# Refining a nanobody against a Fusarium protein

The starting design was a 115-residue nanobody (VHH) that could not be placed with any certainty on its target, a transcription factor domain-containing protein from Fusarium. The target sequence may represent just one domain of that protein.

Target: MAYQPHPESEFPGSWLSHVQGALSIVRSRPTAGFSNPTTQQLATRTVIALTLSCGAAGIPIPEALIGLYNDLDSYVRSTKWTFIGLLISLINLRADMKNGKLDSSDIVQRARDLYEELSHAEGKIPRSWWPQRRDTSEGVVFGRYYDVYPGHYATQVFNAYRIMRLDICSIIQKFDPSSEVAETITEVAQAICAAVPQFILPRARSQNTLPFSPLQILECSGVLTPLMVGNCAITA

Starting design: EVQLVESGGGLVQTGDSLRLSCAASGSNIGLLTVAWFRQAPGKQRELVARVLVFGGTTYADFAKVRFTISRDTAKQTVYLQMSSLRPEDTAVYYCAVYGAGGRYWGQGTQVTVSS

Co-folded model of the target and the binder:
Amino acid sequence: MAYQPHPESEFPGSWLSHVQGALSIVRSRPTAGFSNPTTQQLATRTVIALTLSCGAAGIPIPEALIGLYNDLDSYVRSTKWTFIGLLISLINLRADMKNGKLDSSDIVQRARDLYEELSHAEGKIPRSWWPQRRDTSEGVVFGRYYDVYPGHYATQVFNAYRIMRLDICSIIQKFDPSSEVAETITEVAQAICAAVPQFILPRARSQNTLPFSPLQILECSGVLTPLMVGNCAITA
Amino acid sequence: EVQLVESGGGLVQTGDSLRLSCAASGSNIGLLTVAWFRQAPGKQRELVARVLVFGGTTYADFAKVRFTISRDTAKQTVYLQMSSLRPEDTAVYYCAVYGAGGRYWGQGTQVTVSS
């Protein structure tokens, strides 16, 4: 599932109370049980699902969810897990911004810290997932190149990081207009665009067809949100 | 709500080492940036070191070689290991957390380095 910034809105309080109650019950169990792979997997999926739900609903991350994330941290190590932790931090930054209790310098500093963390985590993505650049003279490609990833999941992970980076840059730009993030925004948007021809061009992958196969339709639908976010970031 | 308690300060001699601790309670600090600041008499509070949520560290120039910040999330504790201490390191050292509702400070712990 691709990350998408949530519009600023408030969710009904009863839903939040049920989430907090459920998390309290999960956290009452001994953390040693997380060495069990089945328990670990279920708890991990719960953290991911509730984080995404809170982000989509525009509500702050409950303390119990943060606690569960930290309880699992020594047992779970993955690119996706790190991304969820960064997303928790970003959602909480946006919640603190909404409450009006932070001055601009604190907002910018937290956003810059998060930007640095995101760059660090992106750098740790396994080398086998990184794209290979193809030069092309074909006129349908934005620029003179496109990027080919090992698979759909690798493309989604990189684009999720890119969407988050654009969101962070928008915060920095809003509260420190003298900042030099415009070049970064352009580079990130270009990388999102460069990931699209791999799913479309017949020469990019042997399974690409015209008309599009059902798999190509699904793959292309997965890049629509990144493309929209990239376009909005450039034209702003 | 976060509560921070620093410890480990004291009087030491030039060249000594000292380890400061900051115990956090209230909210979970595992997804918050934590930092050490210091304030010498008559000076403004200055950053010493910062540890980011997922392992990045930032140090002031005077601290890069001699000081090490670390975090133990299980103990909800942040440490500042100081070595090769100098008289100019004399200050009150403060733990800080960036989190819900702003920045929170501890009470501070005095470090005094004699010649």

All structures and effects on binding described here were computed rather than measured, and they may be mistaken. Residues are numbered sequentially along each chain, without an antibody numbering scheme. Each variant was made from the best design so far, called the parent sequence.

## The CDR2 loop

The first variant combined F to Q at position 54 with G to R at position 56. Under these mutations, predicted binding to the target was better. A defined pose emerged, in which binder Q54 hydrogen-bonded to target Y69, lay against L86 and E117, and shared a backbone hydrogen bond with E117. Binder R56 rested on target H120 and hydrogen-bonded to it.

The new polar side chains may have helped fix the loop's orientation, although their contributions could not be separated. Both were carried into the parent sequence.

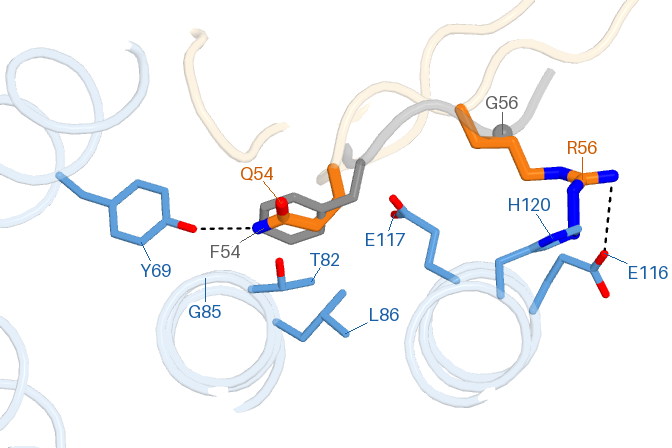
F to Q at position 54 and G to R at position 56 near target Y69, L86, E117 and H120, with old side chains in gray, new ones in orange and target residues in blue. Dashes in these pictures mark polar contacts in a single prediction; the text follows the consensus of the predictions, so the two can differ.

Once L to F at position 52 was made, the predicted interaction was severely undermined. Binder L52 had lain against target D113 and E117, whereas the variant had no dependable pose. The larger, stiffer ring may have been hard to accommodate in the loop as it then stood, and the parent sequence was kept.

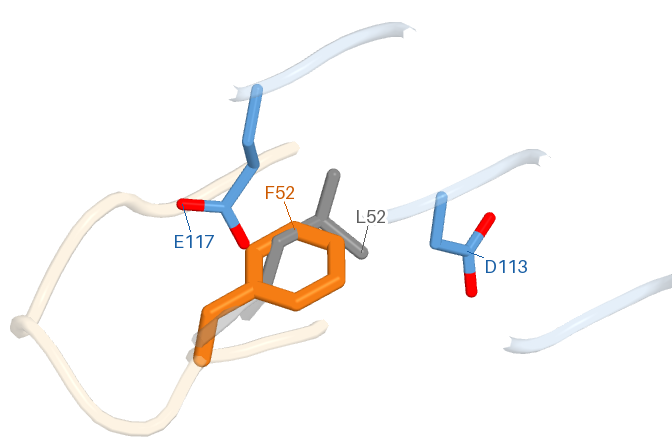
L to F at position 52, beside target D113 and E117.

## CDR1 and its neighbouring loops

Given T to H at position 33 and L to N at position 52, binding was expected to be greatly diminished. Binder T33 in CDR1 had only grazed target D113, which L52 also touched, and the variant could not be placed reliably. Added bulk at 33 or lost nonpolar surface at 52 could have been responsible. Neither mutation was retained.

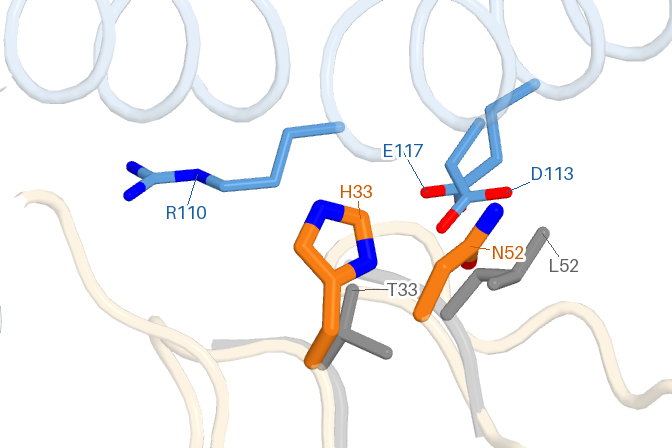
T to H at position 33 and L to N at position 52, overlaid on the parent's pose near target R110, D113 and E117.

Judged against the parent sequence, G to Y at position 30 with V to R at position 53 conferred much weaker predicted binding. Binder G30 had brushed target I66 and N70, while V53 had sat against target S89 and shared a backbone hydrogen bond with E117. No clear pose remained, perhaps because the much larger side chains crowded the target's helices, and the pair was dropped.

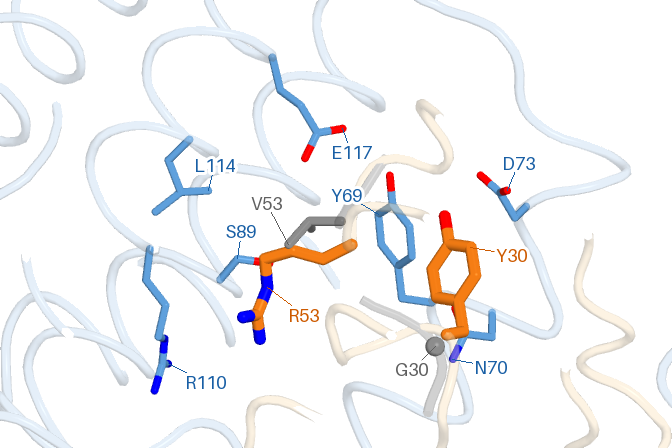
G to Y at position 30 and V to R at position 53, overlaid on the parent's pose near target Y69, N70, S89 and E117.

L to K at position 52, together with G to H at position 101, was predicted to render the nanobody far less potent at binding. In the parent, L52 had met target D113 and E117, and G101 in CDR3 had made a backbone hydrogen bond to target D96. Although lysine might seem suited to acidic neighbours, the pose became uncertain. Leucine's packing or glycine's backbone freedom may have mattered more, and both residues stayed.

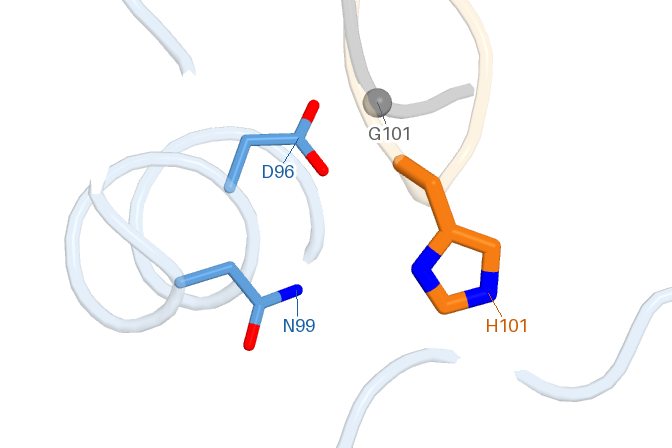
G to H at position 101, near target D96 and N99.

Under L to I at position 31 and R to H at position 103, modelled binding was far worse. Binder L31 had nestled against target Y69, G85 and I88, with a backbone hydrogen bond to S89, and R103 had formed a salt bridge with target D106. Isoleucine branches closer to the backbone than leucine, while histidine is shorter than arginine and mostly neutral. Either difference might explain why no settled pose was found, and the variant was set aside.

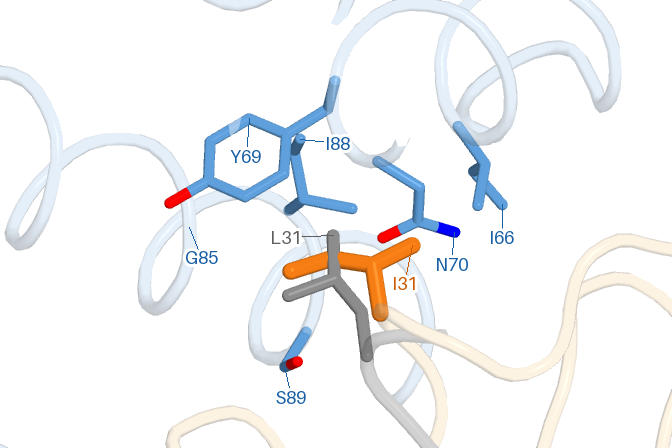
L to I at position 31, among target Y69, G85, I88 and S89.

Once T to S at position 33 was made, the computed interaction was weakened. Serine touched target D113 as lightly as threonine had, but other contacts shifted. Binder L31 lost its packing against target G85 and Q54 lost its hydrogen bond to target Y69, although R103 gained packing against target D106. Threonine's methyl group may therefore have helped position the loops, and T33 was kept.

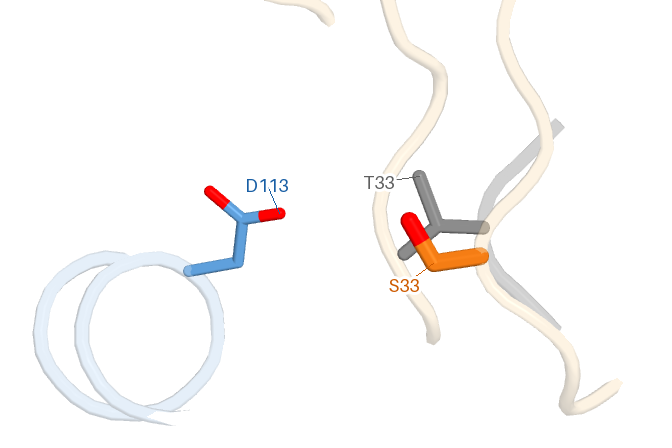
T to S at position 33, next to target D113.

## Polar contacts and loop glycines

Given R to T at position 50, sharply diminished binding was expected. Binder R50 in CDR2 had formed a salt bridge with target D113, and without it the nanobody had no convincing placement. Threonine offers neither arginine's reach nor its charge, so this single mutation suggested that the ion pair was an anchor. R50 remained.

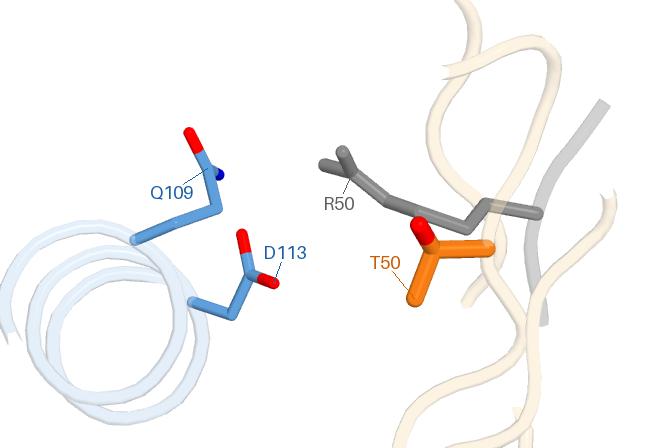
R to T at position 50, near target Q109 and D113.

Compared with the parent sequence, G to T at position 55 with G to Y at position 99 conferred much poorer predicted binding. Binder G55 had made only glancing contact with target E117, as had G99 with target D96 and R110, yet the variant's pose was unresolved. Glycine permits tight turns and close approach, which one or both sites may have needed. Both glycines were retained.

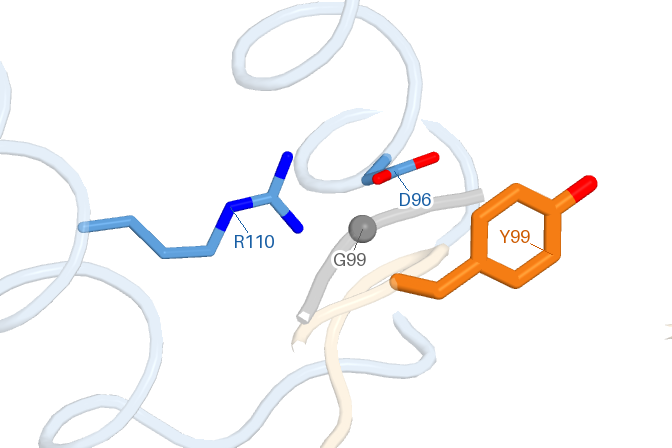
G to Y at position 99, overlaid on the parent's pose near target D96 and R110.

N to S at position 28, paired with G to I at position 101, was expected to make the nanobody a far less potent binder. N28 in CDR1 had lain on target I66, hydrogen-bonded to N70 and shared a backbone hydrogen bond with E63, while G101 had bonded to target D96. The variant lacked a reliable pose and was discarded. Serine may have been too short, or isoleucine too bulky, but G101 was never changed alone.

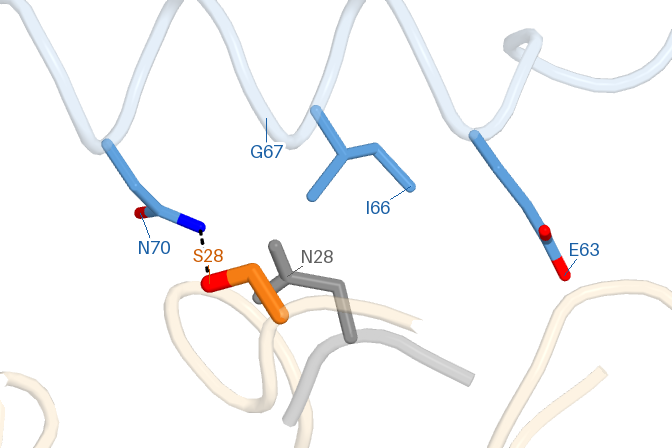
N to S at position 28, near target E63, I66 and N70.

## CDR2 side chains and the base of CDR1

Under L to F at position 52 and Q to L at position 54, predicted binding was better. Binder F52 lay against target D113 and E117, as leucine had. L54 gave up glutamine's hydrogen bonds to target Y69 and E117 and settled against G85 and L86. Nearby, binder R56 gained a salt bridge with target E117, while V53 lost its backbone hydrogen bond to that residue.

F52 had fared badly alongside Q54, so its effect depended on position 54. Leucine's nonpolar packing may have reseated the loop enough to admit the ring, though whether F52 itself added anything was unknown. Both mutations entered the parent sequence.

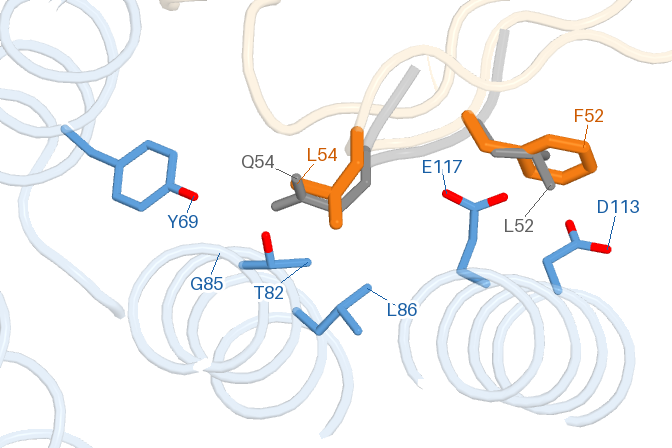
L to F at position 52 and Q to L at position 54, near target Y69, G85, L86, D113 and E117.

Once V to L at position 34 was made, the modelled interaction was strengthened. Neither side chain made a lasting contact with the target, but binder T73 in the framework gained packing against target N70. The larger leucine may have acted indirectly, by adjusting the nanobody's interior beneath CDR1. L34 was carried forward.

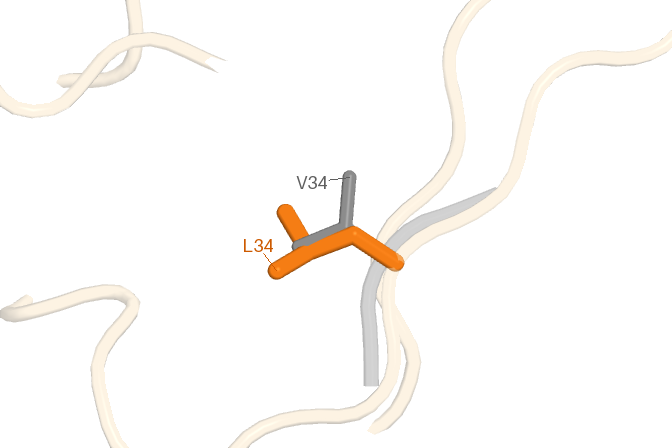
V to L at position 34, with no target residue near enough to be shown.

Given R to S at position 56, binding was expected to fall steeply. Binder R56 had stretched across target E117 and H120, forming a salt bridge with E117. Serine still touched and hydrogen-bonded to E117, but the ion pair and the H120 contact disappeared, as did binder T73's contact with target N70. Binder V53 and L54 gained backbone hydrogen bonds to E117, and R50 gained packing against target Q109. These apparently could not replace a long, charged side chain, so R56 stayed.

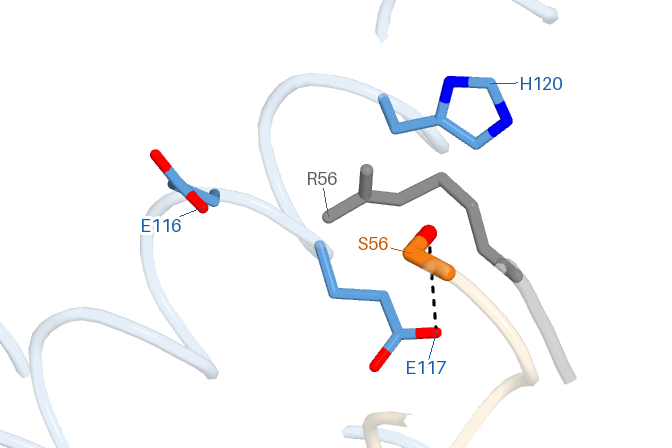
R to S at position 56, beside target E116, E117 and H120.

## CDR3 and the CDR2 tip

Judged against the parent sequence, L to Y at position 54 with G to R at position 99 conferred greatly reduced predicted binding. Binder L54 had fitted against target G85 and L86, and G99 had skimmed target D96 and R110. Tyrosine may have been too large, or arginine may have been crowded or repelled by R110. With no trustworthy pose, the contacts could not settle the cause, and neither mutation was kept.

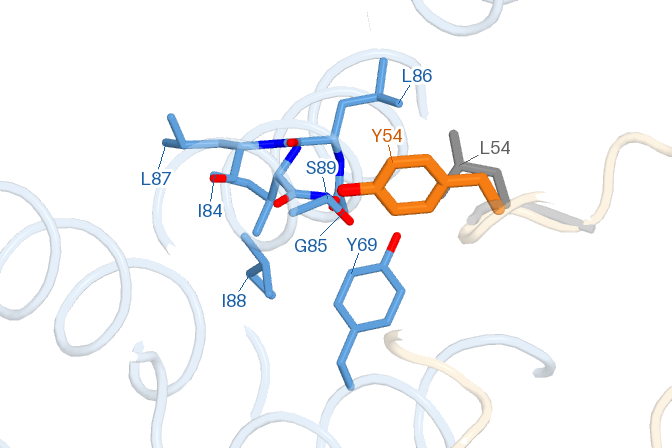
L to Y at position 54, overlaid on the parent's pose near target Y69, G85, L86 and S89.

Y to N at position 98 was predicted to leave the nanobody about as potent at binding as the parent sequence. Binder Y98 had only just reached target R110, whereas N98 packed against it. The closer contact brought no evident advantage, and Y98 was retained.

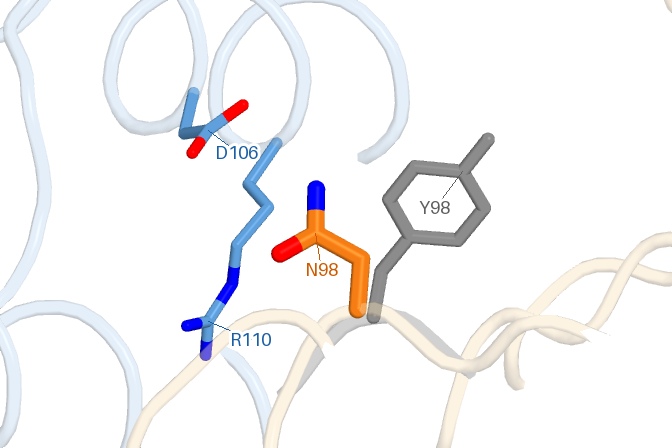
Y to N at position 98, near target D106 and R110.

## The whole interface

The best design carried V to L at position 34, L to F at position 52, F to L at position 54 and G to R at position 56. Its predicted binding was far better than that of the starting design, and its interface was modelled with moderate confidence.

Final design: EVQLVESGGGLVQTGDSLRLSCAASGSNIGLLTLAWFRQAPGKQRELVARVFVLGRTTYADFAKVRFTISRDTAKQTVYLQMSSLRPEDTAVYYCAVYGAGGRYWGQGTQVTVSS

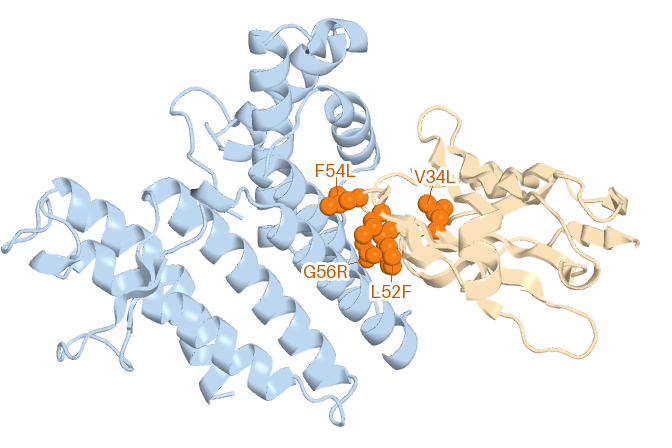
The final complex, with the target in pale blue, the binder in pale orange and side chains that differ from the start as orange spheres.

The predictions favored a binder that met this largely helical site's acidic residues with long, positive side chains: R50 for target D113, R56 for target E117 and R103 for target D106. Single mutations supported the first two. They also favored aliphatic packing, with binder L31 against target Y69, G85 and I88, V53 against S89, and L54 against G85 and L86. Position 52 accepted phenylalanine alongside L54 but not Q54, while T33 and L34 appeared to help indirectly.

Polar contacts completed the modelled interface. Binder S27 and N28 bonded to target E63, N28 to N70, and G101 through a backbone bond to D96, while binder E1 formed a salt bridge with target K101.

The predictions argued against short, neutral side chains at positions 50 and 56, and against serine at 33. They also disfavored polar residues at 52 and larger replacements for the glycines at 30, 55, 99 and 101, although those warnings rested only on paired mutations.